The target is the N(2)-fixation sustaining protein CowN from Beijerinckia indica subsp. indica.

Target sequence: MTAQVDRYVSFKGIDWVGRSREIFARLQSHIDQANSPFWPYFTRQRKLAHSQGLDDLRVLHNYLPTLRELLENMGDLKTLGMLEELEQICM

Starting minibinder sequence: NKLNPEKYSSRFARIAVIGVNYAEELGISEDKAFDIANYLFGLLSKLGKSEEEIIEYVKKALEAQ

Folding the sequences together gives this model.
Amino acid sequence: MTAQVDRYVSFKGIDWVGRSREIFARLQSHIDQANSPFWPYFTRQRKLAHSQGLDDLRVLHNYLPTLRELLENMGDLKTLGMLEELEQICM
Amino acid sequence: NKLNPEKYSSRFARIAVIGVNYAEELGISEDKAFDIANYLFGLLSKLGKSEEEIIEYVKKALEAQ
């Protein structure tokens, strides 16, 4: 139990942070392409959230319905899948 | 200066563009329009509201600013 709990906490902590980072790296491609009017607004909101002490996991959660819809519509099913996995585990 | 919502296949993008265009008519900032569109899209999509219904709520919320 203890070893499994320690491994679980460490694994989930690493996976959550790493998955958030990877999701944002992929979102950056869409932001750079300016393929939706949402992305400049989202970038400003992320900066604001960080200034208020909110991390990227919270940012993803706050915009989840919009992000899901945009990613599905753009056909970025890989990023959508990563986002849905992160939601299932920790949102 | 208006964006064309018909250029976007995404429901959210069309709703947001309509909201931004309407906010501009009212002298309201683009970011405020996106705030309202994002909040209402998230809430009302879960309730099964149509794109047209969400647009109406977004417009009403902007008028109340």

All structures and effects described here are computed predictions, and none has been checked by experiment.

With S9->N, in the loop before its first helix, the binder is expected to bind about as tightly as before. The serine hydrogen-bonds to target N73, whereas the longer asparagine only grazes it. Elsewhere the contacts shift both ways: binder V17 meets target P37, for example, while binder S10 loses its hydrogen bond to target E69. The serine's bond seems dispensable. The starting design remains the reference, the best design so far, on which each mutant is built and against which it is judged.

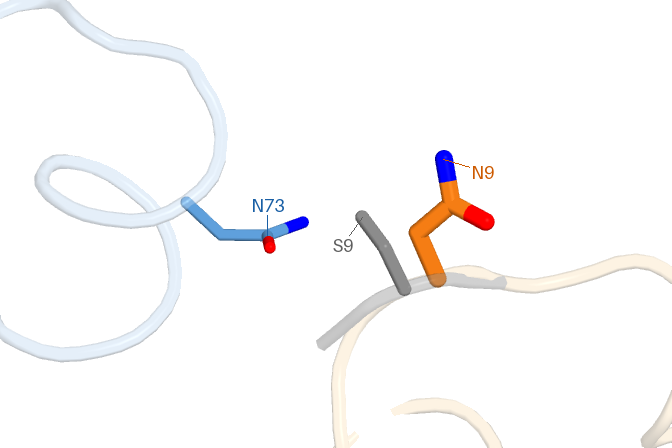
S9->N beside target N73, with the old side chain in gray, the new one in orange and the target residue in blue. Only one of the repeated predictions is pictured each time, with dashes for its possible hydrogen bonds; the text follows the consensus of the predictions, so the two can differ.

Computed against the reference, F12->G with F41->T is strongly negative for binding. Binder F12, in the first helix, rests against target F38 and T66, and binder F41, in the second, covers target P65, T66 and E69. Glycine and threonine offer far less nonpolar surface, and the mutant cannot be placed on the target with any confidence. Lost packing is a likely cause, though the shares of the two mutations cannot be separated. Neither is kept.

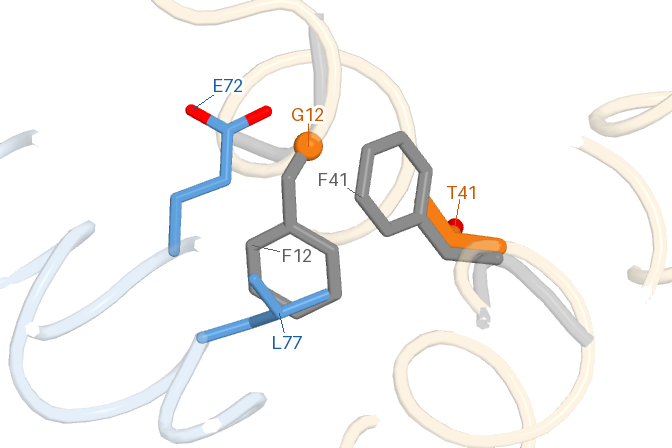
F12->G and F41->T, with the old binder laid onto the new pose and target E72 and L77 drawn.

What F12->Y and G42->L do to predicted binding is weaken it severely, again leaving no reliable binding arrangement. Tyrosine adds a hydroxyl to the ring that sits against target F38 and T66, while leucine adds bulk in the second helix where glycine only brushes target P65. A buried polar group, crowding, or both could be responsible. The reference stays as it is.

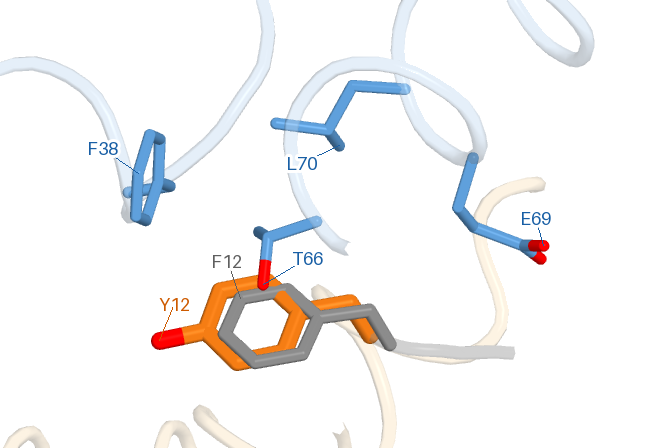
F12->Y with target F38, T66, E69 and L70.

The summary for R11->P is a predicted improvement. At the start of the binder's first helix, arginine makes a backbone hydrogen bond to target E69; proline instead lays its ring against that glutamate. Proline often suits the first turn of a helix and may steady the segment that presents binder F12, although the contacts alone do not explain the gain. This mutant becomes the reference.

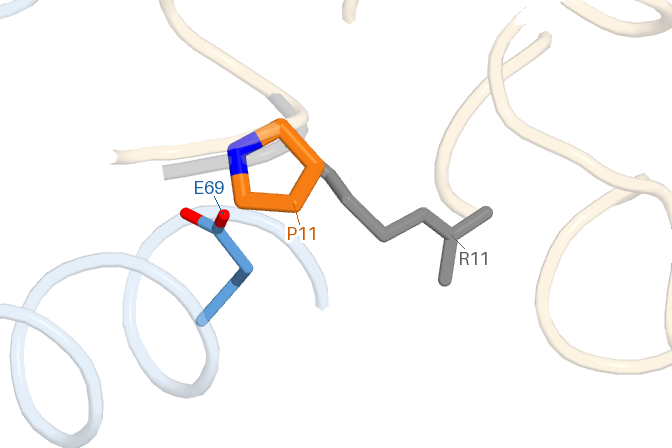
R11->P next to target E69.

Taken as a pair, K32->R and F34->L appear to favor binding strongly in the prediction. Both lie in the second helix, where position 32 has no lasting target contact with either side chain. The smaller leucine keeps target P37 and Y41 but gives up target F38. Meanwhile binder L3 reaches target P37, and binder F12 trades its backbone hydrogen bond to target E69 for packing against target L70. Leucine may let the surfaces settle together better in this design, but a contribution from arginine cannot be excluded. Both mutations are carried forward.

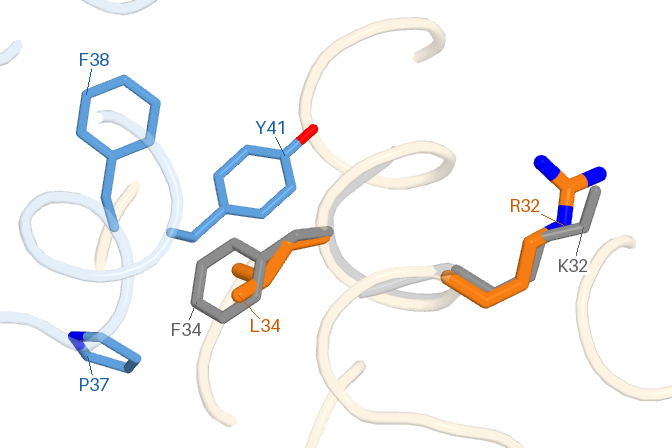
F34->L and K32->R with target P37, F38 and Y41.

The N4->D and A64->R mutations together boost predicted affinity for the target. Position 4 is in the binder's opening loop and position 64 in its third helix, and neither holds a target contact before or after. The interface therefore offers no explanation, and an effect on the binder's own fold or charge distribution is only a guess. Both join the reference.

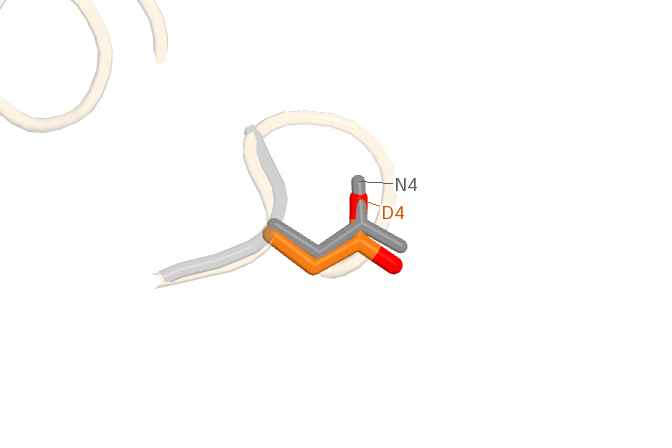
N4->D, with no target residue near enough to be drawn.

With D35->N and I55->K, the binder is expected to bind about as tightly as the reference. In the second helix, asparagine reproduces the aspartate's hydrogen bonding and packing with target Y41, which suggests that this contact does not need a negative charge. Position 55, in the third helix, stays out of the interface. New contacts from binder Y8 to target N35 and from binder S10 to target N73 bring no evident benefit, and the mutant is set aside.

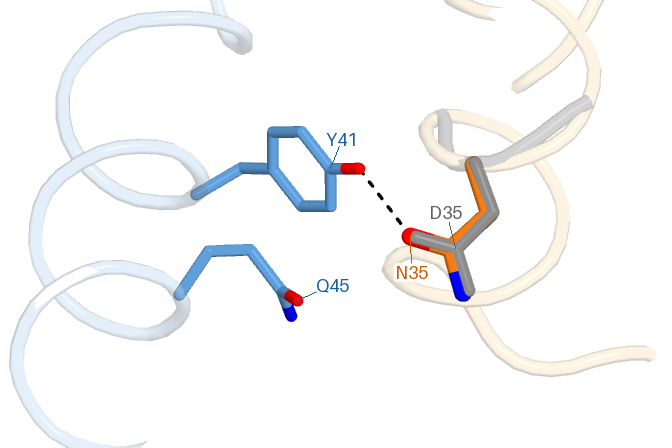
D35->N alongside target Y41 and Q45.

For F12->I, the computed outcome against the reference is strongly negative for binding. Isoleucine still touches target T66 and L70 and adds target E69, but it no longer reaches target F38. The losses extend to the hydrogen bond from binder S10 to target E69 and the salt bridge from binder E30 to target R44. This single mutation shows that being hydrophobic is not enough at position 12. The flat, longer phenyl side chain probably fills the site in a way that a branched one cannot. F12 stays.

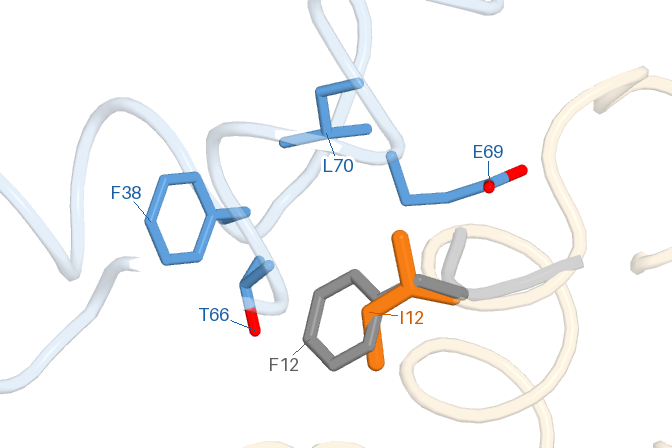
F12->I among target F38, T66, E69 and L70.

What L34->F and K60->I do to modelled binding is weaken it greatly. The restored phenylalanine regains target F38, while binder F12 loses target L70 and recovers its backbone bond to target E69, reversing the shift seen when leucine came in. Binder P11 also comes away from target E69. This points to the larger ring fitting less well in this setting. However, K60->I puts a hydrophobic residue in place of a charged one in the third helix, and could do harm without contacting the target. Both are dropped.

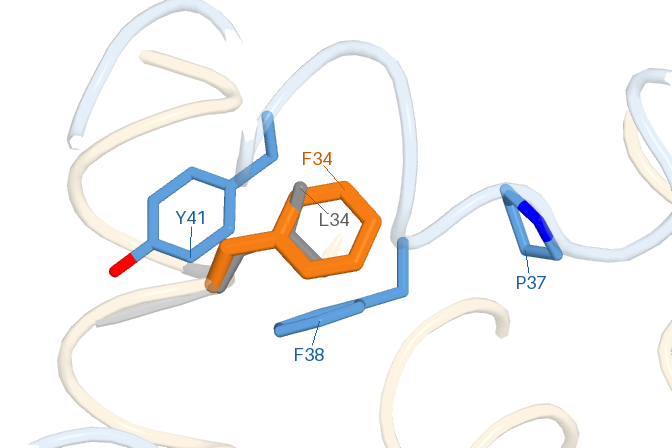
L34->F with target P37, F38 and Y41.

In summary, F41->Y is predicted to be a neutral change. The binder's new tyrosine lies across target P65, T66 and E69 just as phenylalanine does, with some reshuffling of contacts elsewhere. This partly polar patch seems to accommodate the hydroxyl without rewarding it. The reference keeps F41.

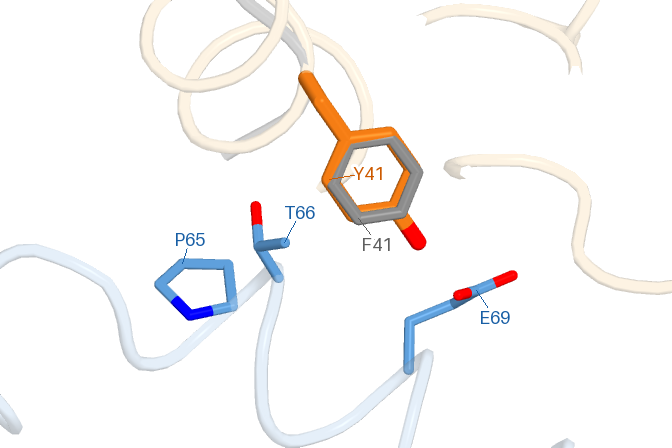
F41->Y against target P65, T66 and E69.

Taken on its own, D31->F appears to disfavor predicted binding heavily. The aspartate, in the second helix, leans on target Y41 and forms a salt bridge with target R44. Phenylalanine touches both residues but cannot pair with the arginine's charge, and the neighboring salt bridge from binder E30 to target R44 disappears as well. The likely lesson is that this part of the target needs an acidic partner more than added nonpolar surface. D31 is retained.

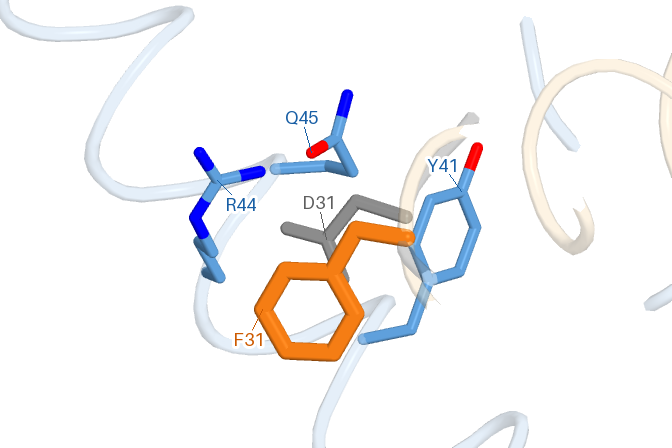
D31->F with target Y41, R44 and Q45.

The P11->R mutation leaves computed affinity for the target about where it is. Arginine recovers the backbone hydrogen bond to target E69 in place of proline's packing, while binder S10 loses its own bond to that glutamate. Since the opposite mutation helped earlier, proline's advantage seems to depend on the surrounding sequence. With nothing gained by reverting, P11 remains.

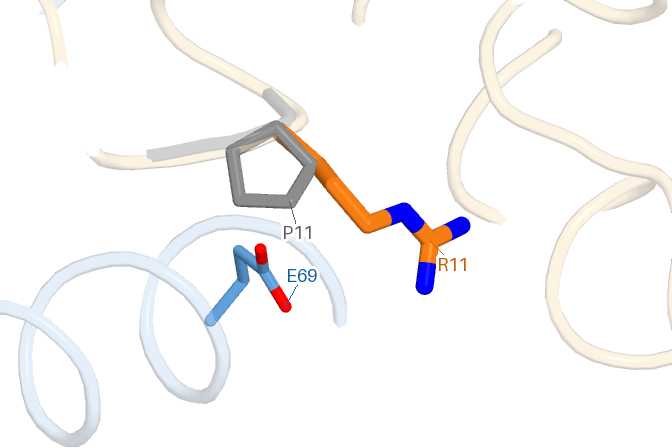
P11->R beside target E69.

With P11->R and E24->K together, binding is again expected to be about as tight as in the reference. This time the arginine adds packing and a salt bridge to its backbone bond with target E69, while position 24, further along the first helix, makes no lasting target contact. Losses elsewhere, including binder S10 with target E69 and binder L34 with target P37, may offset the new charge pair. Neither mutation is adopted.

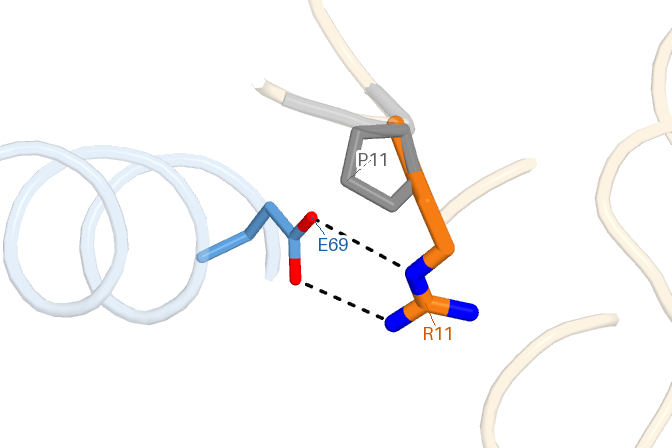
P11->R and target E69 in the mutant that also carries E24->K.

Computed against the reference, A13->S with D35->L is flat for binding. In the first helix, alanine hardly reaches target S36, and serine forms a hydrogen bond to it. In the second, leucine gives up the aspartate's hydrogen bonding to target Y41 and only skims the ring, and binder E30 loses its salt bridge to target R44. A gain at one site could be cancelling a loss at the other, or both effects could be small. The reference is unchanged.

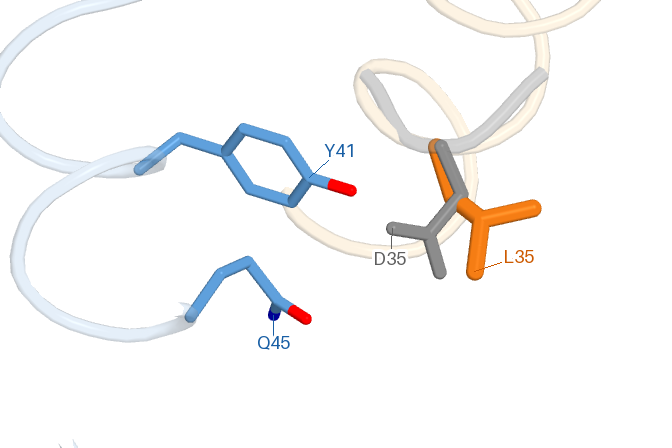
D35->L near target Y41 and Q45.

What A13->T does to predicted binding is strengthen it. Threonine both hydrogen-bonds to target S36 and packs against it, engaging a target loop that alanine scarcely touches. Its hydroxyl and methyl groups plausibly suit a small polar neighbor at close range. The gain comes even though binder Y8, F12 and L34 lose their contacts with target S36, L70 and P37, respectively, so none of those seems essential. This mutant becomes the reference.

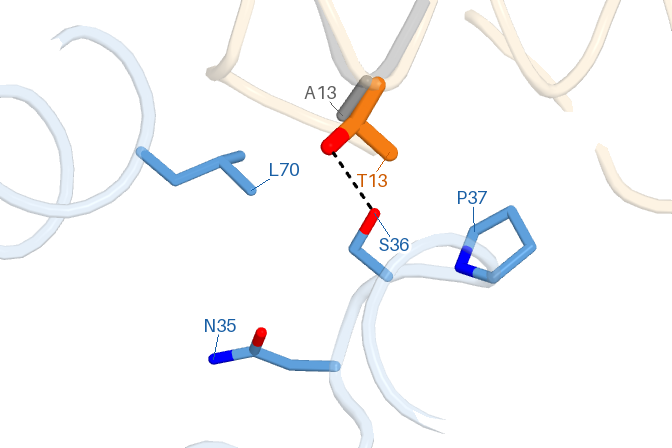
A13->T with target N35, S36, P37 and L70.

The summary for T13->D with L34->F is a neutral change in predicted binding. Aspartate preserves the hydrogen bond and packing with target S36 and also touches target P37. Phenylalanine spreads over target P37, F38 and Y41, where leucine now meets only the last of these. Binder Y8 replaces binder V17 against target P37. Phenylalanine at position 34 is thus not always costly; either the aspartate compensates or the ring's fit depends on the rest of the binder. T13 and L34 stay.

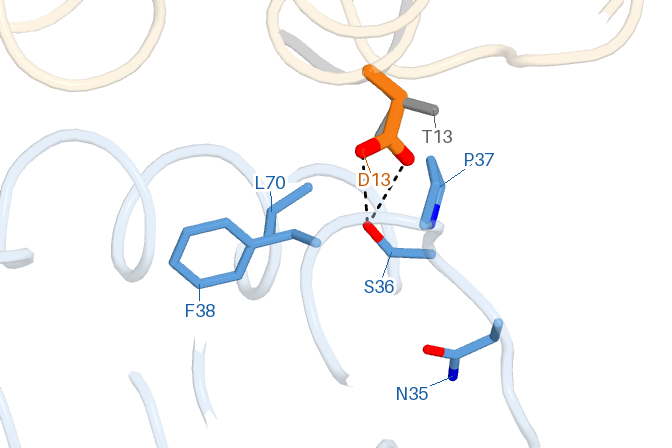
T13->D with target N35, S36, P37, F38 and L70.

Taken together, P11->R and T13->D appear binding-neutral in the prediction. Arginine forms a salt bridge and a backbone hydrogen bond with target E69, and once more binder S10 loses its bond there, suggesting an exchange of partners with little net gain. Aspartate holds target S36 much as threonine does, consistent with a short hydrogen-bonding side chain being what matters at position 13. Neither mutation is carried forward.

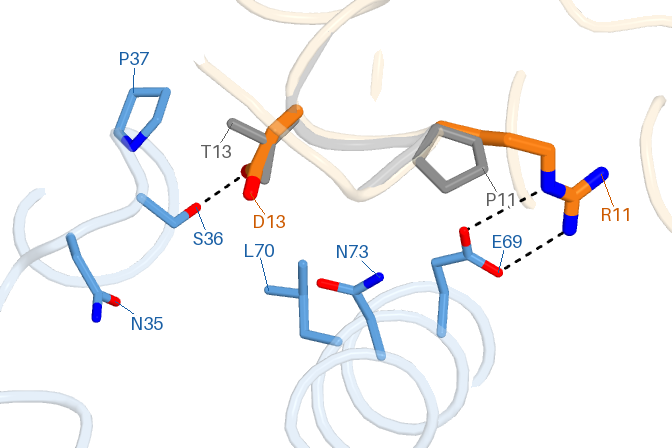
T13->D and P11->R with target N35, S36, P37, E69, L70 and N73.

The best design overall is the reference established by A13->T, which also carries N4->D, R11->P, K32->R, F34->L and A64->R. It is predicted to bind far better than the starting design, and its interface is modelled with confidence.

Final sequence: NKLDPEKYSSPFTRIAVIGVNYAEELGISEDRALDIANYLFGLLSKLGKSEEEIIEYVKKALERQ

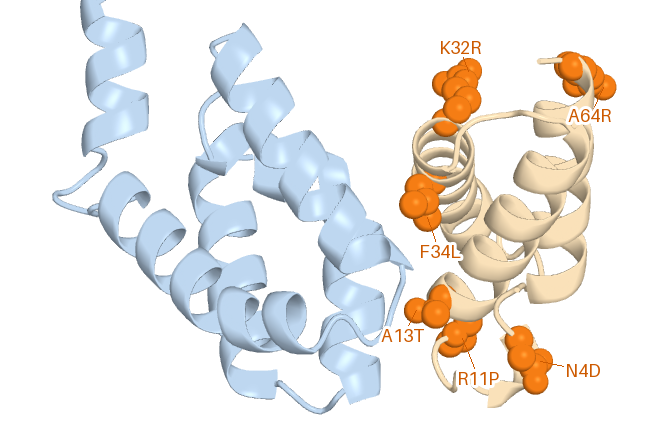
The whole final complex, with the target in pale blue, the binder in pale orange and the side chains that differ from the start as orange spheres.

Against CowN, the predictions favor a binder that combines aromatic packing with an acidic patch. The clearest preferences, each supported by a single mutation, are phenylalanine at binder position 12, against target F38 and T66, and aspartate at position 31, which joins binder E30 in pairing with target R44. Binder position 41 covers target P65, T66 and E69 about equally well with phenylalanine or tyrosine. Position 13 favors a short side chain that can both hydrogen-bond to and pack against target S36: threonine improves on alanine, and aspartate appears acceptable in the pairs tried.

Leucine at binder position 34, against target Y41, and proline at position 11, against target E69, are the safer choices, though their advantages vary with the rest of the sequence. Position 35 bonds to target Y41 as either aspartate or asparagine. Binder S9 and S10 by target N73 and E69, binder V17 on target P37, and binder N38 on target Y63 and T66 complete the interface; of these, only S9 is varied, with little effect. Binder D4, R32 and R64 come from favorable mutants but have no steady contacts to explain a role.

The predictions argue against replacing the ring at binder position 12 with a branched side chain, stripping the rings from 12 and 41 together, combining tyrosine at 12 with leucine at 42, or exchanging the acid at 31 for a hydrophobic ring. Phenylalanine at 34 paired with isoleucine at 60 is also best avoided. An added contact should be judged by what it displaces, since even a new salt bridge to target E69 leaves predicted binding about the same.